# A nanobody on the helical face of a LysR-type protein

The binder covers a mostly helical surface where nonpolar side chains lie among glutamates and arginines. This surface belongs to an HTH LysR-type domain-containing protein from a Clostridiales bacterium, and the sequence shown may be just one domain.

Target: MYTKVRVTLRNDDCEHEGHGFGRGIELLLAGVERHGSLNRAAKEMGMAYSKAWRIIKQAEEEFHIELLSRDGPHGSTLTEEGRVLFGRYVEMLHAAEQGALAVFDKYYKDIR

Starting nanobody: EVQLVESGGGLVQAGGSLRLSCVASGITGMYSKEAWYRQPPGNERDWVATIYLFGEHYADSVKGRFTVSRDNAKNTLYLQMNSLEPEDTATYYCWDDLYDIWGQGTLVTVSS

A model of the two together, with the target as the first chain:
């Protein structure tokens, strides 16, 4: 038995649209870092490129930052703002995981 | 099919070092979120370290002695273990969040 946690970062000064910064953005940005290309990141996830682009753009609008910059005709890289936001997201995710683990250990760690 | 295979375990004297490897095979690899866990003999599986796209976190018991790292080109997760203690004796498992899969484990035995 083990726990899994998801966190979504939202900007509450945005209108009621957008999906925030969560699992989908995490995977897309990781794929961009790996491949230097949003298109390749999307393909690896089994996602249409247009959907991947829309997900990124919606998050950029929600947080008023650029997450990706163009790196020539075929590539993308994370912006410095994108790296900072991703780092904060990771810190929040880790804190949530540790909180869940503490409660899990209270009830399940010493029971078989 | 995606599989994780750990290696690098063995017998080492206290104060020694080992480097564990976890190789992913299949259609995708390690680039977002992976972790190391360990199971001491006769005990439950304990969290050791988690690596994200940007950042790593460690259990208090290994902080400063263990380092998690990733080579995305090789689809390989590493755990560098320094200043090993008998209490570090365990089977070490890697875990990947994307596929929610575990490796088979590699045994580390630290003798006094």
């Amino acid at each position: 038995m083990y726990t899994k946690v998801r966190v979504t970062l939202r900007n509450d000064d945005c209108e009621h649209e957008g999906h925030g910064f969560g699992r989908g953005i995490e995977l897309l940005l990781a794929g961009v870092e790996r491949h230097g290309s949003l298109n390749r990141a999307a393909k690896e996830m089994g996602m249409a490129y247009s959907k991947a682009w829309r997900i990124i753009k919606q998050a950029e609008e929600e947080f008023h930052i650029e997450l990706l910059s163009r790196d020539g005709p075929h590539g993308s890289t994370l912006t410095e703002e994108g790296r900072v936001l991703f780092g904060r997201y990771v810190e929040m995710l880790h804190a949530a995981e540790q909180g869940a683990l503490a409660v899990f250990d209270k009830y399940y760690k010493d029971i078989r | 099919e995606v599989q994780l295979v750990e290696s690098g375990g063995g017998l080492v004297q206290a104060g020694g070092s080992l480097r564990l490897s976890c190789v992913a095979s299949g259609i995708t690899g390690m680039y977002s979120k992976e972790a190391w866990y360990r199971q001491p003999p006769g005990n439950e599986r304990d969290w050791v370290a988690t690596i994200y796209l940007f950042g790593e976190h460690y259990a208090d018991s290994v902080k400063g002695r263990f380092t998690v790292s990733r080579d995305n080109a090789k689809n390989t997760l590493y755990l560098q273990m320094n200043s090993l203690e008998p209490e570090d004796t365990a089977t070490y498992y890697c875990w990947d969040d994307l596929y929610d899969i575990w490796g088979q484990g590699t045994l580390v035995t630290v003798s006094s």

Residues are numbered sequentially along each chain, without an antibody numbering scheme. Every substitution is in the nanobody, whose binding loops are CDR1, CDR2 and CDR3, and each trial is built on and compared with the best design so far. All structures and outcomes are computed predictions, and none has been checked by experiment.

## The CDR loops across the helical face

Problem 1. What does Tyr52Phe do in CDR2?

Solution. Computed binding goes down sharply. Tyr52 rests on target Val90 and Leu93 and hydrogen-bonds to target Glu97, whereas the variant has no reliable pose. Only a hydroxyl is removed, which suggests that a polar group helps here, where the nonpolar patch meets an acid.

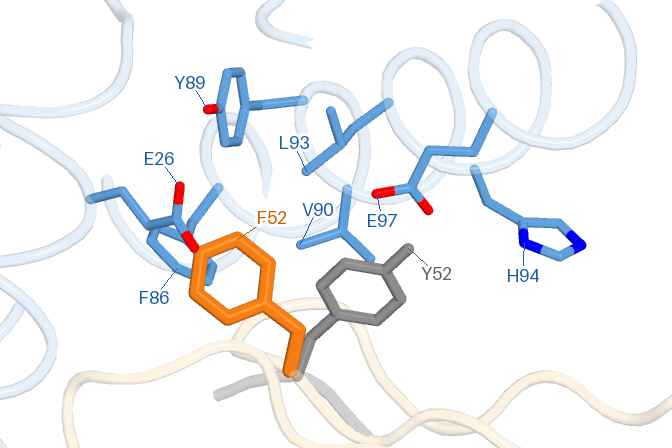
Tyr52Phe near target Val90, Leu93 and Glu97, with the old side chain gray, the new one orange and target residues blue. Each close-up shows one of several predicted models, with close polar atoms joined by dashes; the text counts only contacts that most of the models share.

Problem 2. How does Met30Gln in CDR1 fare?

Solution. Computed binding goes up, and Gln30 is carried forward. Met30 only grazes target Arg34, while Gln30 makes a backbone hydrogen bond to it. The pose shifts, bringing the binder's Glu44 from target Lys109 to Met1 and Phe104. Since the new bond involves backbone, the gain may reflect loop placement more than the amide itself.

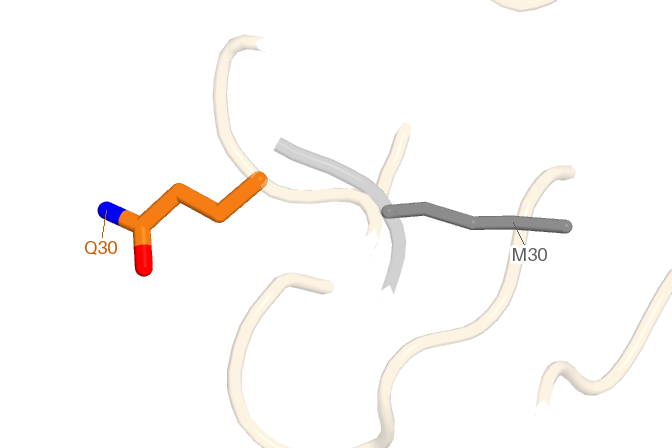
Met30Gln, with no target residue close enough to be drawn.

Problem 3. What follows from Tyr31Leu in CDR1 with Asp100Glu in CDR3?

Solution. The pair sends computed binding down. Leu31 trades the tyrosine's packing on target Glu33 and Arg34 for a backbone hydrogen bond to Arg34. Glu100 keeps the salt bridge to target Lys4 but loses the hydrogen bond to Tyr2. The pose also moves, and neither substitution can be blamed alone.

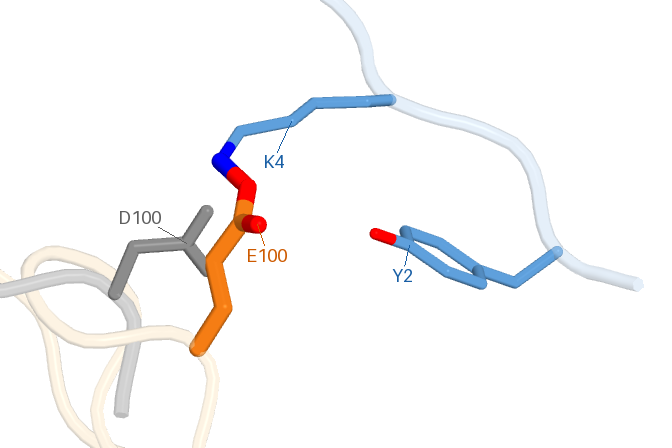
Asp100Glu beside target Tyr2 and Lys4.

Problem 4. What happens with Phe54Trp and His57Leu, both in CDR2?

Solution. Computed binding goes far down, and no dependable pose emerges. Phe54 lies against target Phe86, Gly87 and Val90, and His57 hydrogen-bonds to target His94. A larger ring may crowd the first site while leucine forfeits the bond at the second, but this trial cannot separate them.

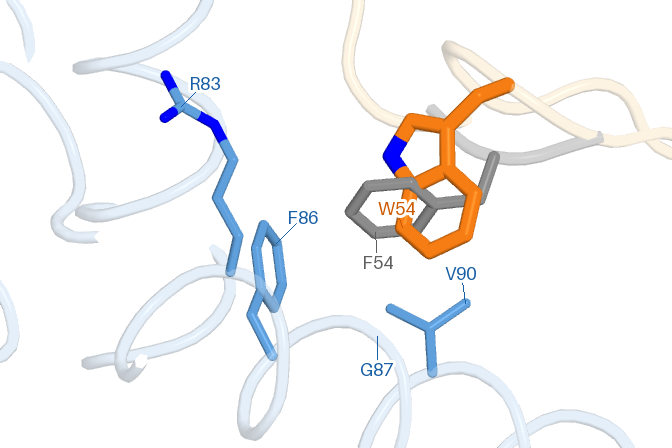
Phe54Trp near target Arg83, Phe86, Gly87 and Val90.

Problem 5. How does the design respond to Tyr31Trp in CDR1?

Solution. Down goes computed binding, by a large margin. Tyr31 leans on target Glu33 and Arg34, but the tryptophan variant cannot be placed with confidence. Its double ring may be too bulky beside this helix.

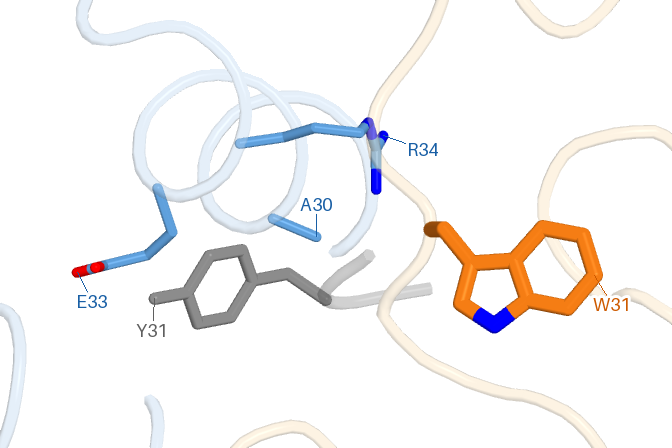
Tyr31Trp near target Ala30, Glu33 and Arg34.

Problem 6. What comes of Leu53Met in CDR2 with Tyr99Phe in CDR3?

Solution. Computed binding goes down steeply, leaving the pose uncertain. Leu53 sits against target Glu33 and Phe86, while Tyr99 only brushes target Glu44. Leucine's branched shape may fit better than flexible methionine, though the missing hydroxyl could also matter.

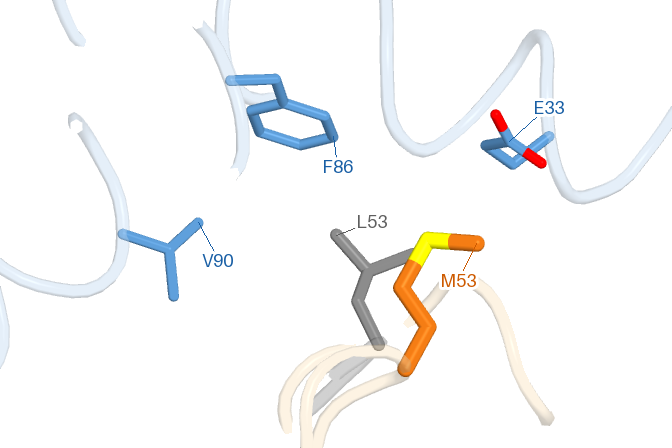
Leu53Met near target Glu33, Phe86 and Val90.

Problem 7. What does His57Leu do alone in CDR2?

Solution. It takes computed binding down. Leu57 touches target Glu91 and His94 but cannot make the histidine's hydrogen bond to His94, and the pose shifts. A greasy side chain probably suits these polar neighbours less well. The drop is smaller than in trial 4, implying that Trp54 adds to the damage there.

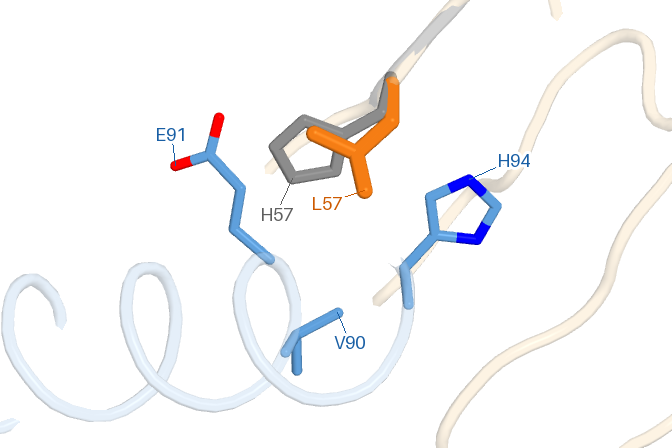
His57Leu beside target Val90, Glu91 and His94.

Problem 8. What is the effect of Tyr31Glu in CDR1?

Solution. Computed binding goes a long way down. Glu31 still touches target Arg34 but forms no salt bridge, and the tyrosine's contact with target Glu33 disappears. Binder Thr28 also leaves Arg34. The new charge may cost packing without earning anything in return.

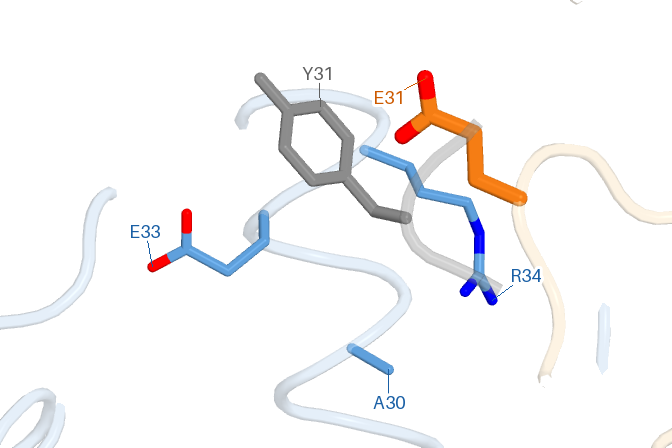
Tyr31Glu beside target Ala30, Glu33 and Arg34.

## Around target Phe86 and Val90

Problem 9. How do Lys33Arg in CDR1 and Gly55Val in CDR2 fare together?

Solution. Computed binding goes up, and both are carried forward. Arg33 keeps the lysine's salt bridge to target Glu97 and adds packing on Leu93. Where Gly55 has no steady contact, Val55 reaches target Phe86 and Val90. The pose shifts, bringing binder Tyr52 onto target Ala30 and Phe86. Burying more nonpolar surface plausibly helps, but the credit cannot be divided.

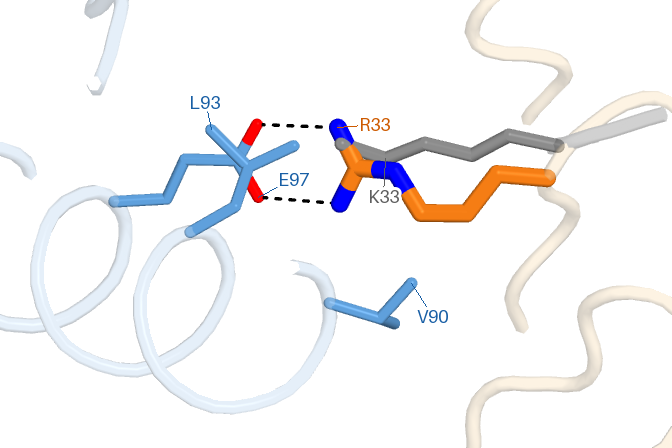
Lys33Arg beside target Val90, Leu93 and Glu97.

Problem 10. What does Phe54Val do in CDR2?

Solution. With valine, computed binding goes down heavily. Phe54 spans target Glu33, Leu78, Arg83 and Phe86, whereas Val54 just skims Arg83. Binder Val55 also loses target Val90. Valine is hydrophobic too, but seems too short to fill this site.

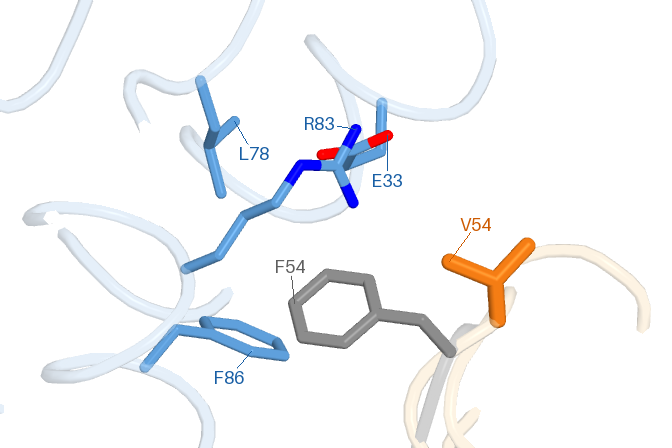
Phe54Val among target Glu33, Leu78, Arg83 and Phe86.

Problem 11. What follows from Tyr52Thr in CDR2?

Solution. Computed binding holds about level, and Tyr52 stays. In the current pose it hydrogen-bonds to target Glu26 and lies against Glu26, Ala30, Phe86 and Val90. Thr52 retains only Val90. However, binder Tyr31 takes over the bond to Glu26 and also reaches target Leu27, which may compensate.

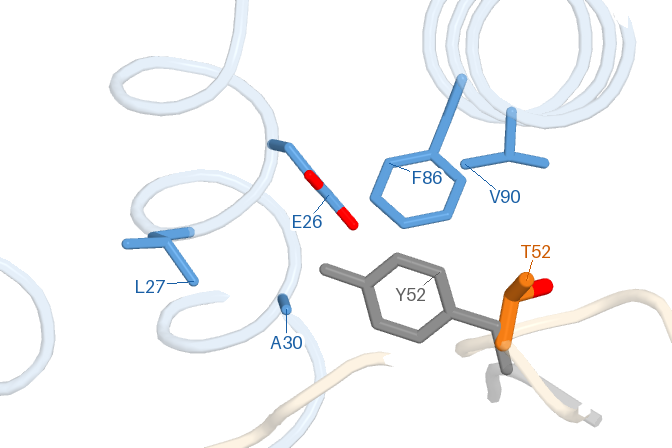
Tyr52Thr among target Glu26, Ala30, Phe86 and Val90.

Problem 12. How does His57Trp in CDR2 fare?

Solution. Computed binding goes down. Both rings touch target Val90 and Glu91, so the extra bulk finds no new partner. Meanwhile binder Trp47 loses target Gln98 and binder Val55 loses Val90, suggesting that the larger ring unsettles its neighbours.

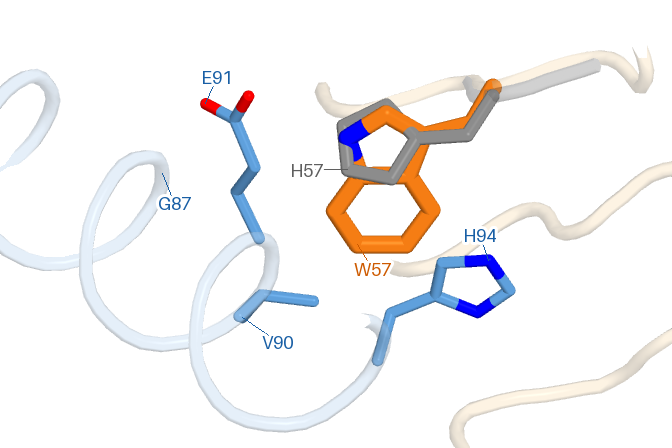
His57Trp beside target Val90, Glu91 and His94.

Problem 13. What happens with Phe54Gly in CDR2 and Asp100Glu in CDR3?

Solution. Together they drive computed binding far down, with no trustworthy pose. Glycine removes the ring that fills the site by target Leu78 and Phe86, and glutamate lengthens the partner of target Lys4. Trial 10 makes the lost ring the likelier cause, although Glu100 is never tested alone.

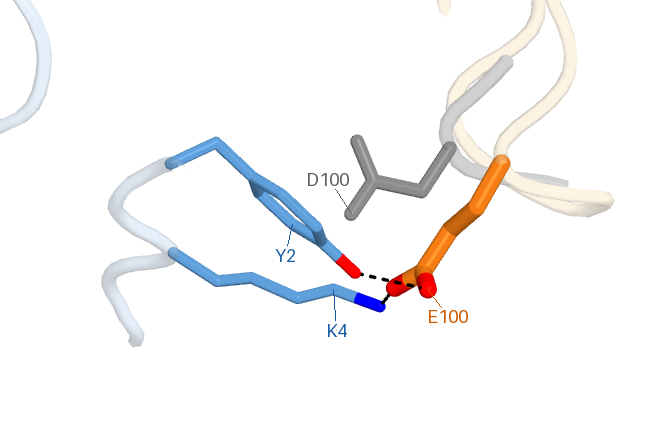
Asp100Glu near target Tyr2 and Lys4.

Problem 14. What comes of Tyr52Trp with His57Asn in CDR2?

Solution. Computed binding goes down greatly, and no convincing pose forms. Tryptophan replaces the hydroxyl bonded to target Glu26 with a wider ring, while asparagine removes the ring lying on target Val90 and Glu91. Either could disturb the fit.

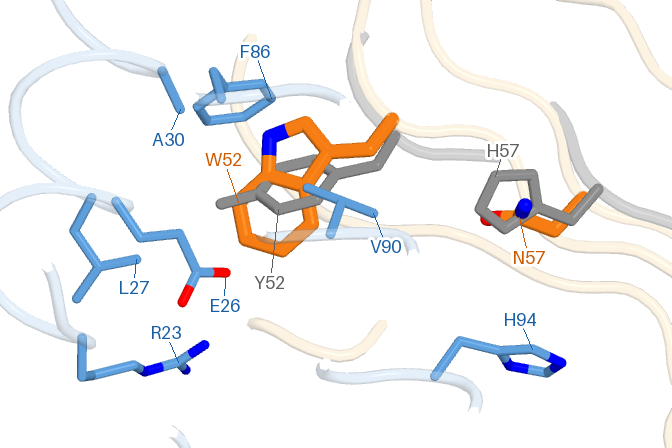
Tyr52Trp and His57Asn near target Glu26, Phe86, Val90 and His94.

## Around target Ala30, Gly31 and Arg34

Problem 15. What does Tyr31Pro do in CDR1?

Solution. Computed binding goes up, and Pro31 is carried forward. By now Tyr31 touches only target Arg34, whereas proline nestles against target Ala30, Gly31 and Arg34. Binder Leu53 and Asn72 also gain contacts with Arg34, although binder Arg70 comes near its like charge. A compact, rigid ring probably suits the shallow surface left by alanine and glycine.

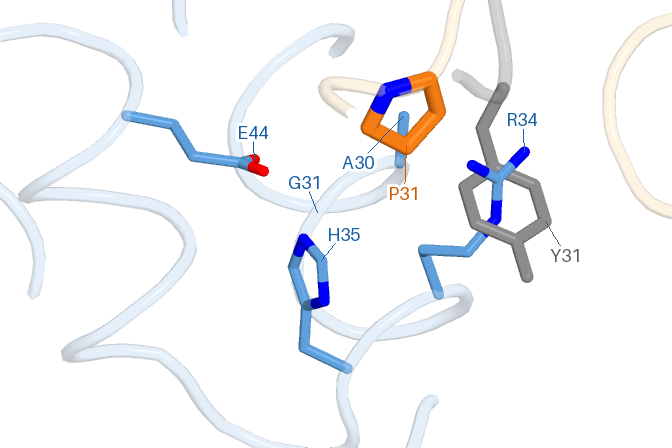
Tyr31Pro beside target Ala30, Gly31 and Arg34.

Problem 16. How does the design respond to Tyr52Ala in CDR2?

Solution. The substitution pulls computed binding far down. Ala52 keeps target Phe86 and Val90 but loses Glu26 and Ala30, and binder Pro31 comes away from target Ala30 and Gly31. Binder Ser32 picks up a hydrogen bond to Glu26, apparently too little to compensate. Unlike in trial 11, there is no Tyr31 to fill in, which may explain the contrast.

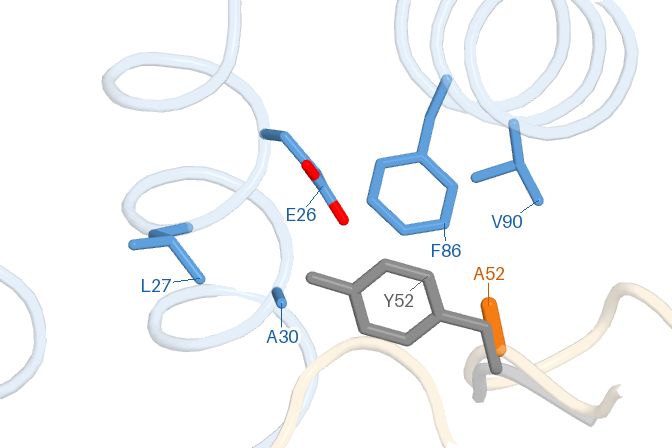
Tyr52Ala among target Glu26, Ala30, Phe86 and Val90.

Problem 17. What is the effect of Pro31Glu in CDR1?

Solution. Computed binding goes down. Glu31 forms a salt bridge with target Arg34 and still touches Ala30, but it gives up target Gly31. Binder Leu53 and Asn72 both lose Arg34. The charge pair seems worth less than the close fit it displaces.

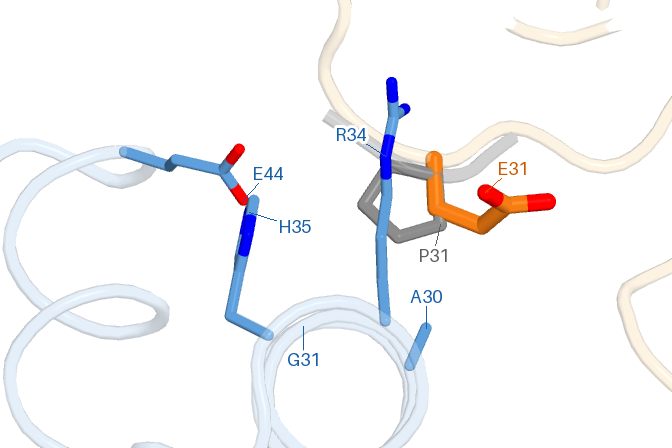
Pro31Glu beside target Ala30, Gly31 and Arg34.

Problem 18. How do Gln30His and Pro31Ser fare together in CDR1?

Solution. They bring computed binding down. His30 exchanges the glutamine's packing on target Glu44 for a backbone hydrogen bond to target Arg34, while binder Gly29 loses its own. Ser31 hydrogen-bonds to the backbone of target Ala30 but no longer covers Gly31. The new bonds apparently fail to repay the lost contacts, and each substitution's share is unknown.

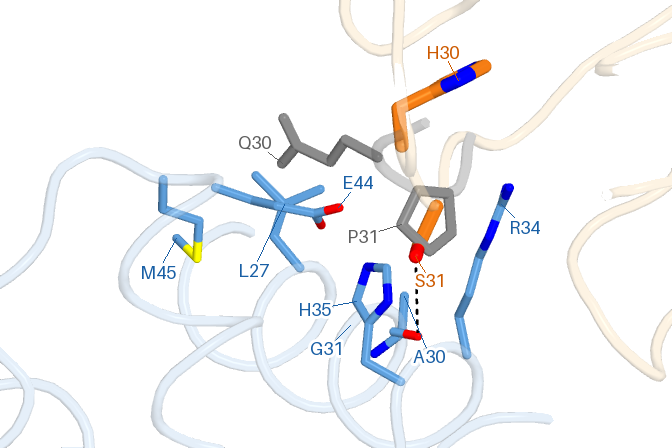
Gln30His and Pro31Ser near target Ala30, Gly31, Arg34 and Glu44.

Problem 19. What does Pro31Leu do in CDR1?

Solution. Here computed binding goes down. Leu31 keeps target Arg34 but leaves Ala30 and Gly31, and binder Leu53 and Asn72 again lose Arg34. Leucine is nonpolar too, so proline's advantage probably lies in its shape and its restraint of the backbone.

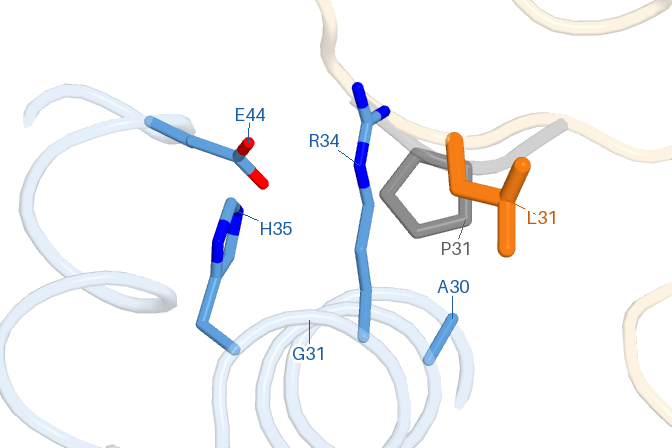
Pro31Leu beside target Ala30, Gly31 and Arg34.

## The whole interface

The best design overall comes from trial 15 and carries Met30Gln, Tyr31Pro, Lys33Arg and Gly55Val. Its computed binding is far above that of the start, and its interface is predicted with confidence.

Its sequence: EVQLVESGGGLVQAGGSLRLSCVASGITGQPSREAWYRQPPGNERDWVATIYLFVEHYADSVKGRFTVSRDNAKNTLYLQMNSLEPEDTATYYCWDDLYDIWGQGTLVTVSS

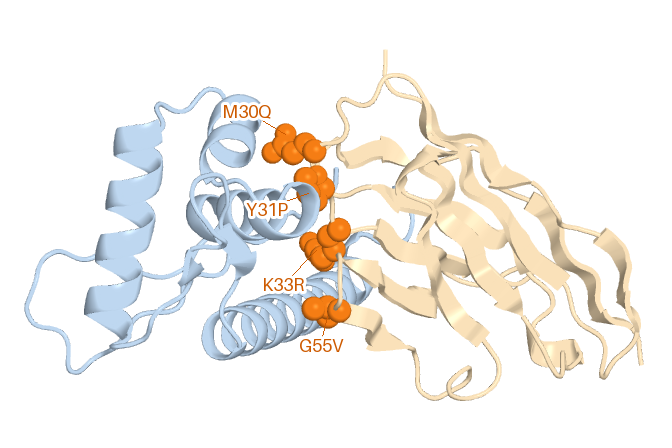
The final complex, with the target pale blue, the binder pale orange and the side chains that differ from the start as orange spheres.

The predictions favor a CDR2 that covers the nonpolar surface around target Phe86 and Val90. Binder position 54 does best with phenylalanine, which reaches target Leu78 and Arg83, and it is flanked by the branched Leu53 and Val55. Tyrosine at 52 combines packing with a hydrogen bond to target Glu26, and histidine at 57 suits the polar edge by target Glu91.

In CDR1, they favor glutamine over methionine at 30 and a compact proline at 31 against target Ala30, Gly31 and Arg34. Binder Arg33 pairs with target Glu97, though its benefit is seen only together with Val55. In CDR3, Asp97 pairs with target Lys4 and Arg23, and Asp100 with Lys4, but neither is tested alone.

The predictions argue against tryptophan at 31 or 57, leucine at either, shrinking Phe54, and replacing Tyr52 with phenylalanine or alanine. Above all, they discourage gaining a salt bridge or hydrogen bond at the expense of close packing on this helical face.